The surface this binder covers is mostly β-strand, bordered by loops and a bit of helix, and it runs out to the last residue of the target chain. It mixes hydrophobic side chains with charges of both signs. The target is a DUF4252 domain-containing protein from Flavobacteriaceae, and the binder is a 93-residue minibinder.

Target sequence: MESSKLEFKTFMLCFAFFFSCFTICNAQKIFNCNDNAFKSNLELKSKIDTILNSSDLIQFGYDQKFKKSEKSNIIDIRYENLNHIKDLNSLEKSTVKYCIIRLKKYNAPIDLQVINALINLELIHIIIETDYSDTFSLLNIKNPNLLITYLISVPQ

Starting binder: GERERRRRFLEALRAALAEIEALKEAGGSPEEVLALKARLLEELRPFSSRLGLFDQSFFQYALRMTGTPADALIYVHRRKIEIVERRLAAEAA

The predicted pose of the binder on its target:
């Protein structure tokens, strides 16, 4: 009994350690595109460049919605217009894999609750068009495998 | 100092915008506009390390909105000017 109780406590400590490590491994993957370390990720950089240069996407945030095809897999949207994602039909929501979100003014934390409706989303690229304070932080992302990149693009 | 660098940057941006507007008025082709875009980026790069990233982030967005390379480039440069003007005004306060 005493030996079994000690072994159980040791197992629970090891399990707690694994759980802690597992939780760290599941942390949201967020990359700052302004960092020099980002340069070494040529595949991700190339993917972002391709997305930014696409002519086949859904664009929100102006007088009219731009959409080239029913199978556009990219959304380009201003943060203040994120609720318009709710206006997409089921096919559009399931087809979108990439989302560009543009911040015109400081807003932290960034609330991405609406983005969870895009069930096949693989990457969010956030473009910050203003000076941004110390801490980049996000709220309400349910998919831990979603890749998030951000870029502060303000000229200095 | 930093305020003087931004003043020179603003002057250079305004000169760049005038060149773009002049090329548009002269009926410059999309190829000529894209060549001007590349040249201006190199001329302006000493003022700010983020200009390449700004252009990369905004040119296609502006092109989709405006419809032509010339108007897209004008839009992008007006945005740069607005940002630098706001920073200069904030420093004066």
């Amino acid at each position: 009994m005493e030996s079994s109780k000690l072994e159980f406590k040791t197992f629970m400590l090891c399990f707690a350690f694994f759980f802690s490590c597992f939780t760290i491994c599941n942390a949201q993957k967020i990359f700052n595109c302004n960092d020099n370390a980002f340069k070494s990720n040529l595949e991700l950089k190339s993917k972002i460049d391709t997305i930014l240069n696409s002519s086949d996407l859904i664009q929100f945030g102006y007088d009219q919605k731009f959409k080239k095809s029913e199978k556009s897999n990219i959304i380009d949207i201003r943060y203040e217009n994120l609720n318009h994602i709710k206006d997409l039909n089921s096919l559009e929501k399931s087809t979108v894999k990439y989302c560009i979100i543009r911040l015109k003014k400081y807003n932290a934390p960034i609330d991405l609750q609406v983005i969870n409706a895009l069930i096949n989303l693989e990457l969010i690229h956030i473009i910050i068009e203003t000076d941004y304070s110390d801490t980049f932080s996000l709220l309400n992302i349910k998919n831990p495998n979603l890749l998030i990149t951000y870029l502060i693009s303000v000229p200095q | 100092g930093e305020r003087e660098r931004r003043r020179r940057f603003l002057e250079a941006l305004r000169a760049a915008l005038a060149e773009i507007e002049a090329l548009k008025e002269a009926g410059g082709s999309p190829e000529e506009v894209l060549a001007l875009k590349a040249r201006l980026l190199e001329e302006l790069r000493p003022f700010s390390s983020r200009l390449g990233l700004f252009d990369q982030s905004f040119f296609q967005y502006a092109l989709r909105m405006t419809g032509t390379p010339a108007d897209a480039l004008i839009y992008v440069h007006r945005r740069k000017i607005e940002i630098v003007e706001r920073r200069l005004a904030a420093e004066a306060a």

All the structures and binding effects here come from prediction, not from measurement. Each round changes the binder and compares the result with the working design, meaning the best one so far. The changed residues are always the binder's, and the partners they touch are the target's.

## Round 1: positions 9, 53 and 64

The changes are phenylalanine 9 to tyrosine, leucine 53 to lysine and arginine 64 to phenylalanine. Phe9 rests on the target's Pro155, and Leu53 on Leu151. Arg64 lies against Leu57, Gln59 and Phe66, hydrogen-bonds to Gln59 and the Ser54 backbone, and salt-bridges to Asp76.

Basically, the trio pushes predicted binding sharply downward. No reliable complex emerges, so there are no new contacts to inspect. Losing the salt bridge and putting a charge beside Leu151 are both plausible causes.

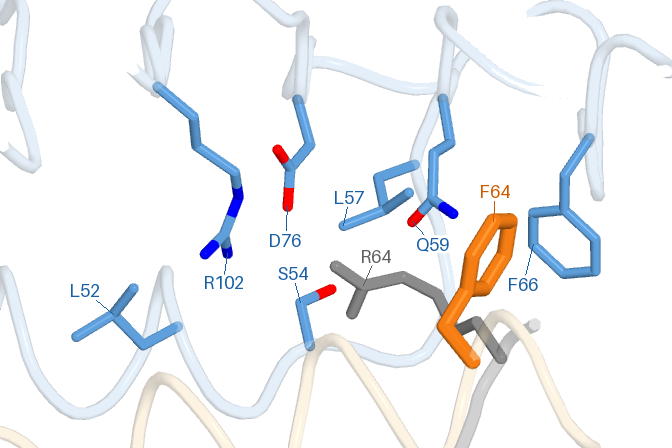
Arginine 64 to phenylalanine, overlaid on the earlier pose near the target's Gln59, Phe66 and Asp76, with the old side chain gray, the new one orange and target residues blue. In every panel, a dashed line is a polar contact in that particular model; some don't hold up in repeat predictions, and the text doesn't count them.

## Round 2: positions 58, 61 and 79

This round takes phenylalanine 58 to histidine, tyrosine 61 to aspartate and arginine 79 to aspartate. Phe58 touches the target's Glu129, Tyr61 spans Gln59, Tyr62, Asp76 and Arg102, and Arg79 grazes Lys104 and Glu129.

With these in place, the binder is expected to bind far worse. Its placement becomes uncertain. A broad aromatic contact is gone, and the new carboxylates may be repelled by Asp76 and Glu129.

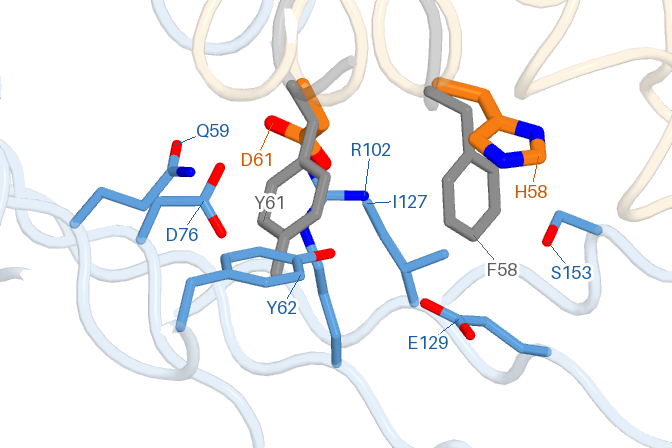
Tyrosine 61 to aspartate and phenylalanine 58 to histidine, overlaid on the earlier pose near the target's Tyr62, Asp76, Arg102 and Glu129.

## Round 3: positions 53 and 54

In the binder's strand, we change leucine 53 to phenylalanine and phenylalanine 54 to leucine. Leu53 meets the target's Leu151, while Phe54 covers Ser153 and Pro155.

This variant's predicted binding is weaker than the working design's. It has no dependable docked structure. The swap preserves overall hydrophobicity, so shape is the likelier problem.

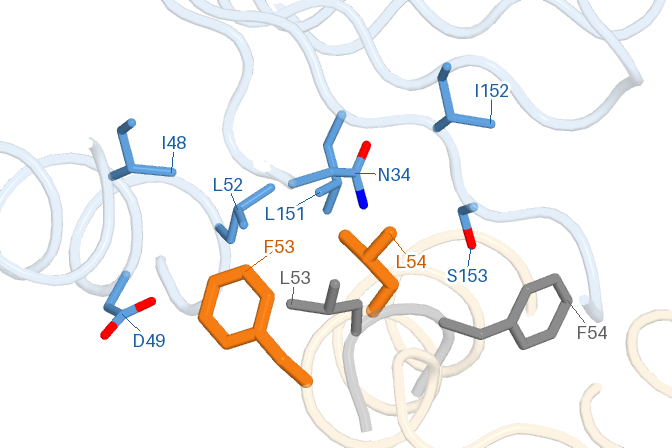
Phenylalanine 54 to leucine and leucine 53 to phenylalanine, with the target's Leu52, Leu151 and Ser153.

## Round 4: positions 50 and 79

Next come arginine 50 to leucine and arginine 79 to isoleucine. Arg50, in a loop, touches the target's Ile152, Val154 and Gln156 and hydrogen-bonds to the Val154 backbone. Arg79 only brushes Lys104 and Glu129.

The flag on this pair is a large predicted affinity loss. The binding mode is unresolved, but neither replacement side chain can hydrogen-bond or offer a positive charge, which may be the cost.

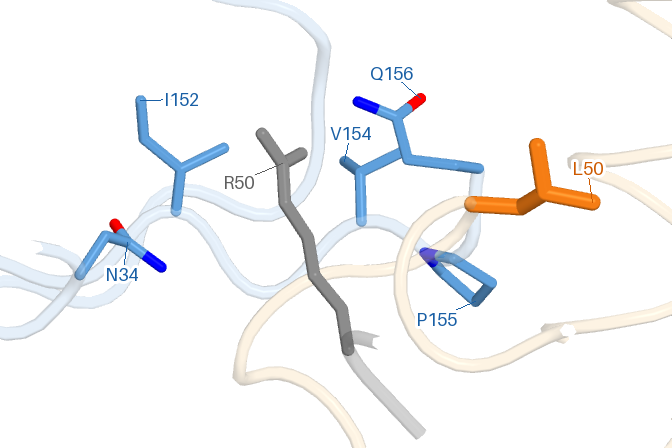
Arginine 50 to leucine, overlaid on the earlier pose beside the target's Ile152, Val154 and Gln156.

## Round 5: positions 56, 58 and 86

Here we have glutamine 56 to proline, phenylalanine 58 to tyrosine and arginine 86 to glutamate. Gln56 hydrogen-bonds to the target's Asp49 and touches Leu52, Phe58 meets Glu129, and Arg86 has no lasting partner.

As for predicted binding, it improves, and this becomes the working design. Tyr58 hydrogen-bonds to Arg78 and rests on Pro155, Pro56 skims Asn53, and Glu86 stays free. The binder also repositions: its Arg6 gains a salt bridge to the target's Asp131, while its Phe9 leaves Pro155. The added hydroxyl is an appealing explanation, though proline could also help by stiffening the start of its helix.

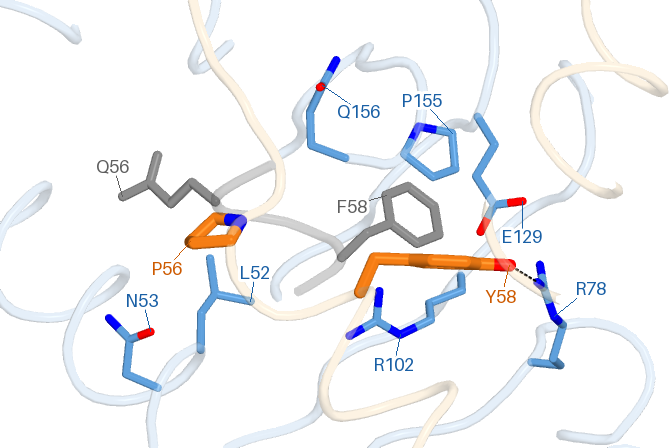
Phenylalanine 58 to tyrosine and glutamine 56 to proline, with the target's Asn53, Arg78 and Pro155.

## Round 6: positions 57 and 58

The pair is serine 57 to alanine and tyrosine 58 to aspartate. Ser57 touches the target's Leu52 and hydrogen-bonds to Arg102, and Tyr58 links Arg78 and Pro155.

With both changes, the modelled binder holds the target less firmly. Ala57 keeps only Leu52. Asp58 salt-bridges to Arg102 and contacts Pro155 and Gln156, but that apparently fails to repay the lost ring and hydroxyls.

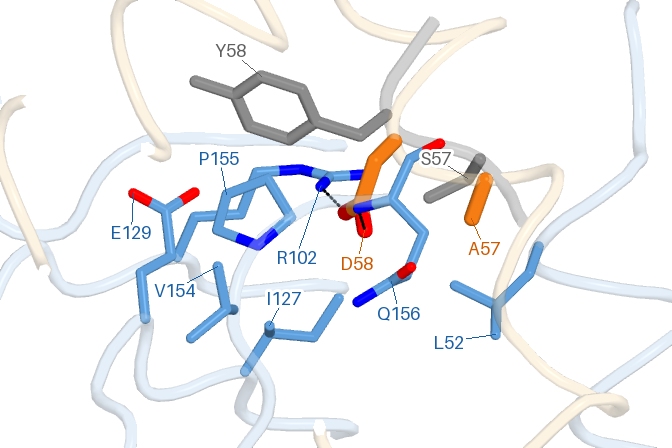
Tyrosine 58 to aspartate and serine 57 to alanine, with the target's Leu52, Arg102 and Pro155.

## Round 7: positions 53 and 66

We change leucine 53 to valine and threonine 66 to serine. Leu53 sits against the target's Leu151, with a backbone hydrogen bond to Ser153. Thr66 makes no consistent contact.

Basically, this pushes computed binding upward, and both changes carry forward. Val53 keeps Leu151, though not the hydrogen bond, and Ser66 remains out of contact. The binder's Arg87 gains a salt bridge to the target's Asp131. Valine's preference for strands may help, but the contacts don't settle it.

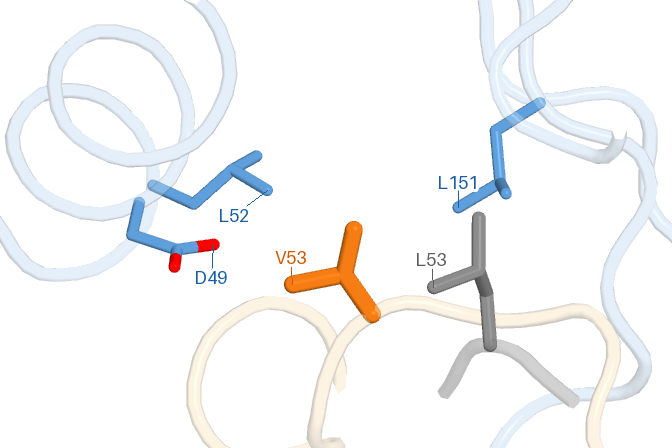
Leucine 53 to valine near the target's Asp49, Leu52 and Leu151, with the old binder overlaid on the new pose.

## Round 8: positions 51, 55 and 56

The changes are leucine 51 to lysine, aspartate 55 to arginine and proline 56 to lysine. Leu51 leans on the target's Ile152, while Asp55 and Pro56 just reach Gln156 and Asn53, respectively.

With these in place, the binder is expected to bind much worse. It moves, and none of the new residues finds a stable partner. Losing the hydrophobic contact probably hurts, as may the extra positive charge in a stretch that runs near the target's Arg102.

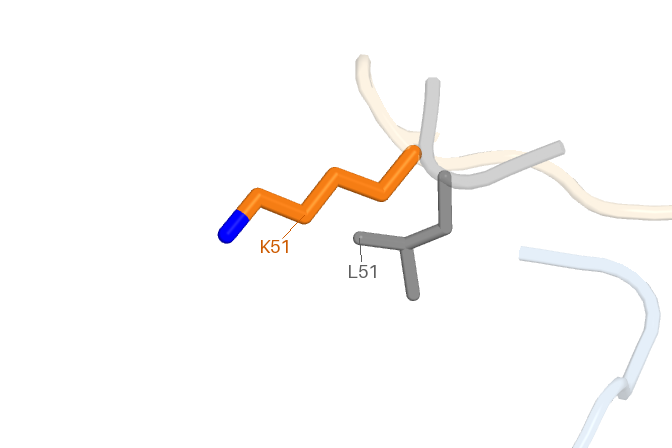
Leucine 51 to lysine, with the old binder overlaid on the new pose and no target residue near enough to draw.

## Round 9: positions 15, 75 and 80

Now it is alanine 15 to arginine, tyrosine 75 to glutamate and lysine 80 to arginine. Ala15 has no regular partner, Tyr75 grazes the target's Arg78, and Lys80 touches Pro155 and Gln156.

This variant's predicted binding is stronger, so it takes over as the working design. Arg80 lies against Pro155 and hydrogen-bonds to its backbone, while Arg15 and Glu75 make no steady contact. The binder's Asp55 gains a backbone hydrogen bond with the target's Val154, and binder Arg5 replaces Arg87 as a partner of the target's Asp131. Arg80 may help pin the target's tail, though it is not tested alone.

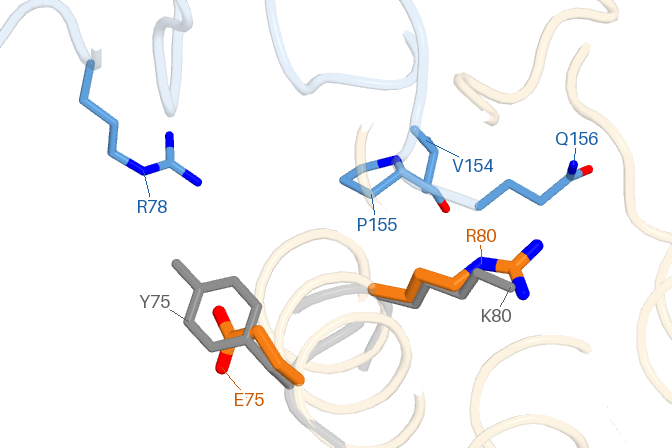
Lysine 80 to arginine and tyrosine 75 to glutamate, with the target's Arg78, Pro155 and Gln156.

## Round 10: positions 5, 59 and 80

This round takes arginine 5 to lysine, phenylalanine 59 to glutamine and arginine 80 to glutamine. Arg5 pairs with the target's Asp131, Phe59 brushes Gln156, and Arg80 holds Pro155.

The flag here is a steep drop in predicted affinity. No trustworthy arrangement of the two chains comes out. Both arginine contacts may be weakened, and Phe59 could also matter for the binder's own fold.

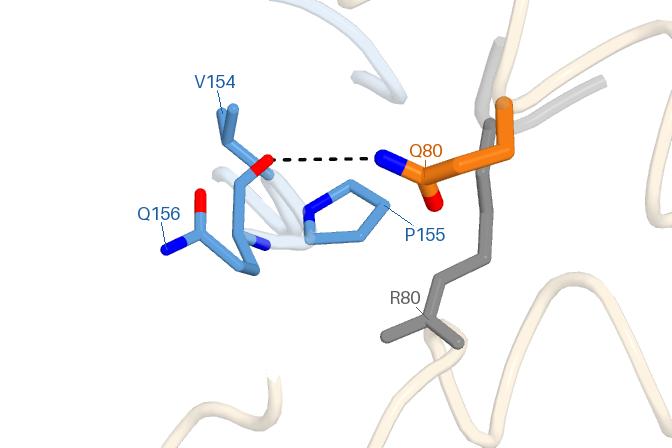
Arginine 80 to glutamine beside the target's Val154, Pro155 and Gln156.

## Round 11: positions 6, 56 and 83

We have arginine 6 to glutamate, proline 56 to leucine and isoleucine 83 to threonine. Arg6 salt-bridges to the target's Asp131, Pro56 skims Gln156, and Ile83 contacts Glu129 and Pro155.

As for computed binding, it suffers. The binder settles differently, with Glu6 unpartnered, Leu56 grazing Leu52 and Thr83 keeping only Pro155. The binder's Arg5 also leaves Asp131, although its Arg50 steps in. Charge reversal near that aspartate is a likely contributor.

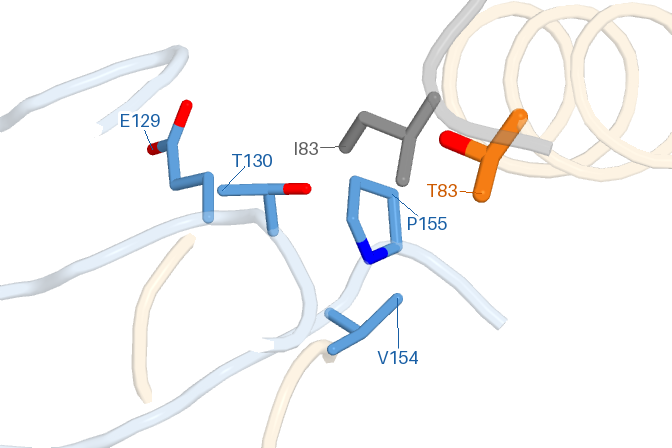
Isoleucine 83 to threonine, with the target's Glu129, Val154 and Pro155.

## Round 12: positions 51 and 79

The pair is leucine 51 to phenylalanine and arginine 79 to leucine. Leu51 now touches the target's Asp131, Tyr132 and Ile152. Arg79 salt-bridges to Glu129, hydrogen-bonds to the Lys104 backbone, and lies against Lys104 and Pro155.

With these changes, the binder is predicted to hold on less firmly. Phe51 loses Ile152, and Leu79 keeps its packing but neither polar bond. Those bonds may be worth the discomfort of an arginine close to the target's Arg78.

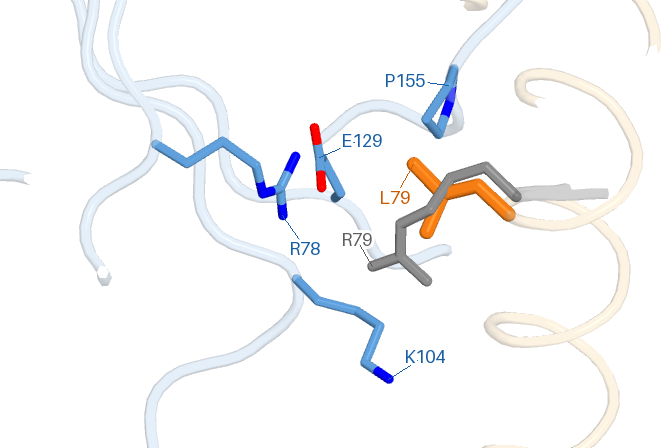
Arginine 79 to leucine among the target's Arg78, Lys104, Glu129 and Pro155.

## Round 13: positions 53, 55 and 64

The changes are valine 53 to threonine, aspartate 55 to glutamate and arginine 64 to glutamate. Val53 contacts the target's Leu151 and Ser153. Asp55 salt-bridges to Arg102, touches Ile127 and pairs its backbone with Val154 and Gln156. Arg64 holds Leu57, Gln59, Phe66 and Asp76.

Basically, these push predicted binding a long way down. Thr53 has just a backbone bond to Ser153, Glu55 keeps the salt bridge but loses the backbone pairing, and Glu64 retains only a hydrogen bond to Gln59. All three lose something, and repulsion between Glu64 and Asp76 could add to the damage.

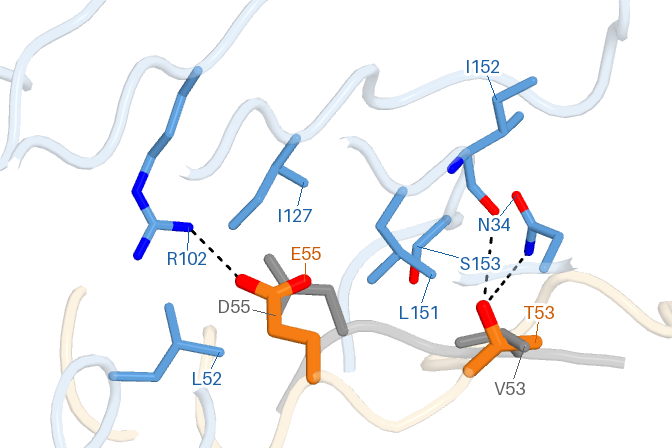
Aspartate 55 to glutamate and valine 53 to threonine, with the target's Arg102, Ile127, Leu151 and Ser153.

## Round 14: positions 41 and 51

Next are leucine 41 to serine and leucine 51 to glutamine. Leu41 rests against the target's Gln156, and Leu51 against Asp131, Tyr132 and Ile152.

With both in place, the binder is expected to bind worse. Ser41 hardly reaches Gln156, and Gln51 only brushes Ile152. Lost hydrophobic packing is the simplest reading.

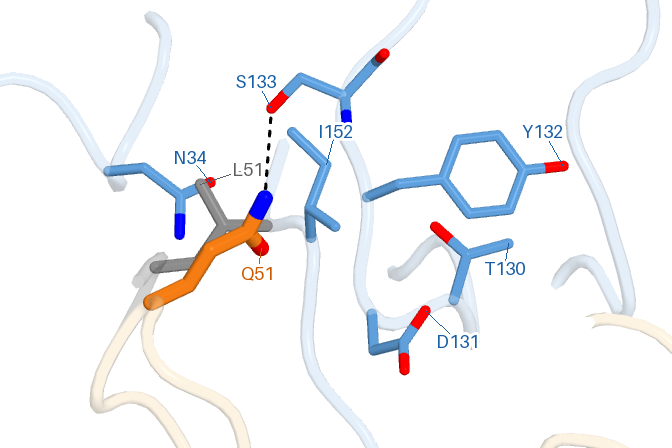
Leucine 51 to glutamine near the target's Asp131, Tyr132 and Ile152.

## Round 15: positions 53, 56 and 64

We change valine 53 to aspartate, proline 56 to aspartate and arginine 64 to isoleucine. Val53 meets the target's Leu151 and Ser153, Pro56 grazes Gln156, and Arg64 reaches across Leu57, Gln59 and Phe66 to pair with Asp76.

This variant's computed binding is far weaker than the working design's. It cannot be placed with confidence. As in round 1, a charge at 53 accompanies a nonpolar residue at 64, so either could be responsible.

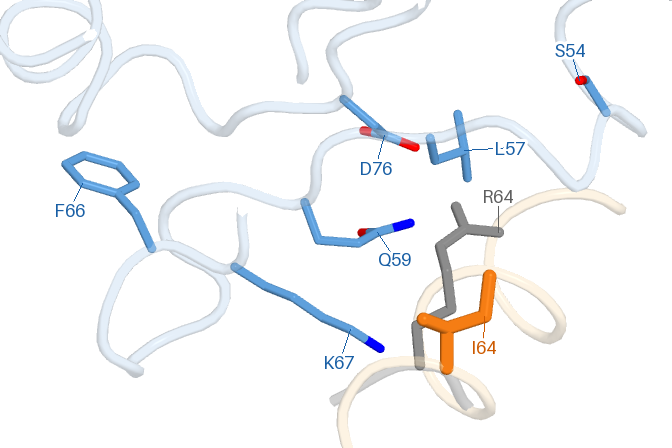
Arginine 64 to isoleucine, with the target's Leu57, Gln59, Phe66 and Asp76.

## Round 16: positions 58, 65 and 79

Here it is tyrosine 58 to histidine, methionine 65 to histidine and arginine 79 to tyrosine. Tyr58 contacts the target's Arg78 and Pro155, Met65 touches Gln59 and Gln64, and Arg79 engages Lys104, Glu129 and Pro155.

The flag on this set is a major predicted affinity loss. His58 makes only glancing contacts, and His65 moves to Tyr62. Tyr79 hydrogen-bonds to Arg78 and Glu129, but these bonds apparently do not offset the lost salt bridge and Pro155 packing.

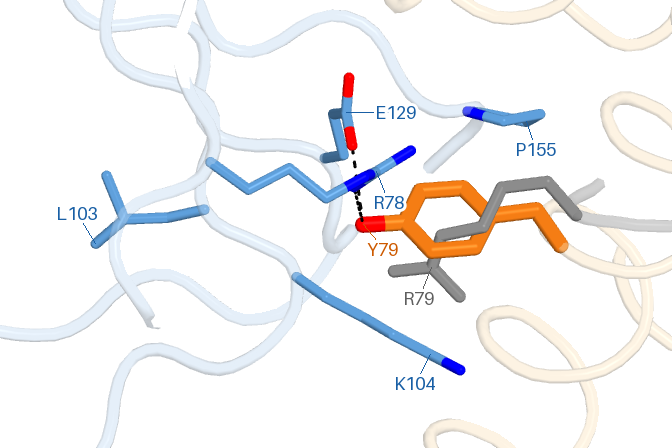
Arginine 79 to tyrosine, with the target's Arg78, Lys104 and Glu129.

## Round 17: positions 41, 53 and 64

The changes are leucine 41 to serine, valine 53 to isoleucine and arginine 64 to glutamine. Leu41 touches the target's Gln156, Val53 meets Leu151 and Ser153, and Arg64 contacts Leu57, Gln59, Phe66 and Asp76.

As for predicted binding, it suffers badly. Ser41 loses contact, Ile53 keeps Leu151 and adds Asn34, and Gln64 touches only Gln59. Since Ile53 stays well engaged, suspicion falls on the other two, particularly the missing Asp76 salt bridge.

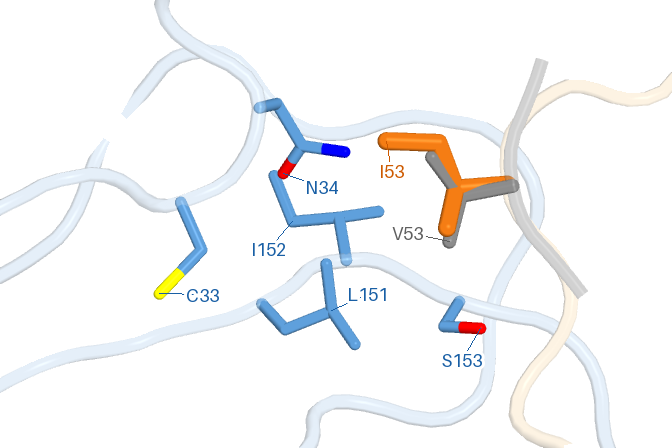
Valine 53 to isoleucine beside the target's Asn34, Leu151 and Ser153.

## What this target wants

The best design overall is the one from round 9, which also carries the changes from rounds 5 and 7. It is predicted to bind far better than the starting binder, and its interface is modelled with confidence.

Final binder: GERERRRRFLEALRRALAEIEALKEAGGSPEEVLALKARLLEELRPFSSRLGVFDPSYFQYALRMSGTPADALIEVHRRRIEIVEERLAAEAA

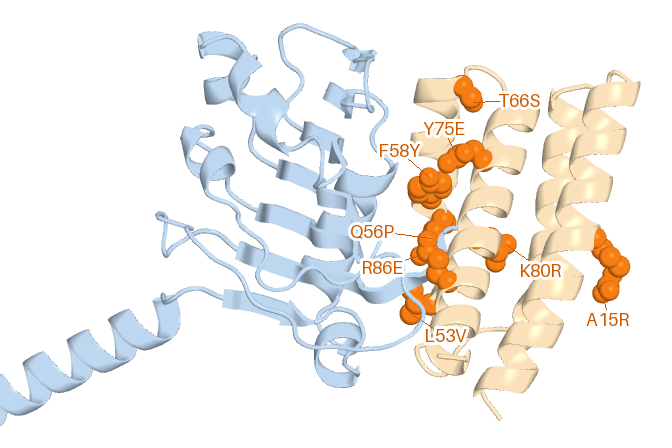
The whole final complex, with the target pale blue, the binder pale orange and the side chains that differ from the start as orange spheres.

Every round combines changes, so each single-position preference is an inference. The predictions favor a close grip on the end of the target chain, from Leu151 to Gln156. On the binder, that means leucine at 41 and 51, a compact hydrophobic valine at 53, phenylalanine at 54, and Asp55 pairing through its backbone while its side chain meets the target's Arg102. The binder's Tyr58, Arg80 and Ile83 gather around the target's Pro155.

Around that grip, the predictions favor binder arginines facing target acids: Arg64 with Asp76, Arg79 with Glu129, and Arg5 and Arg6 with Asp131. They also favor keeping the binder's Tyr61 ring across the target's Gln59, Asp76 and Arg102, and the hydroxyls of binder Ser57 and Tyr58 within reach of the target's Arg102 and Arg78.

What they disfavor is polar, charged or aromatic replacements at binder positions 51 and 53, smaller side chains at 58 and 61, and acids facing the target's acids. Above all, they favor keeping the binder's Arg64 and Arg79, since every variant that replaces either one is predicted to bind worse.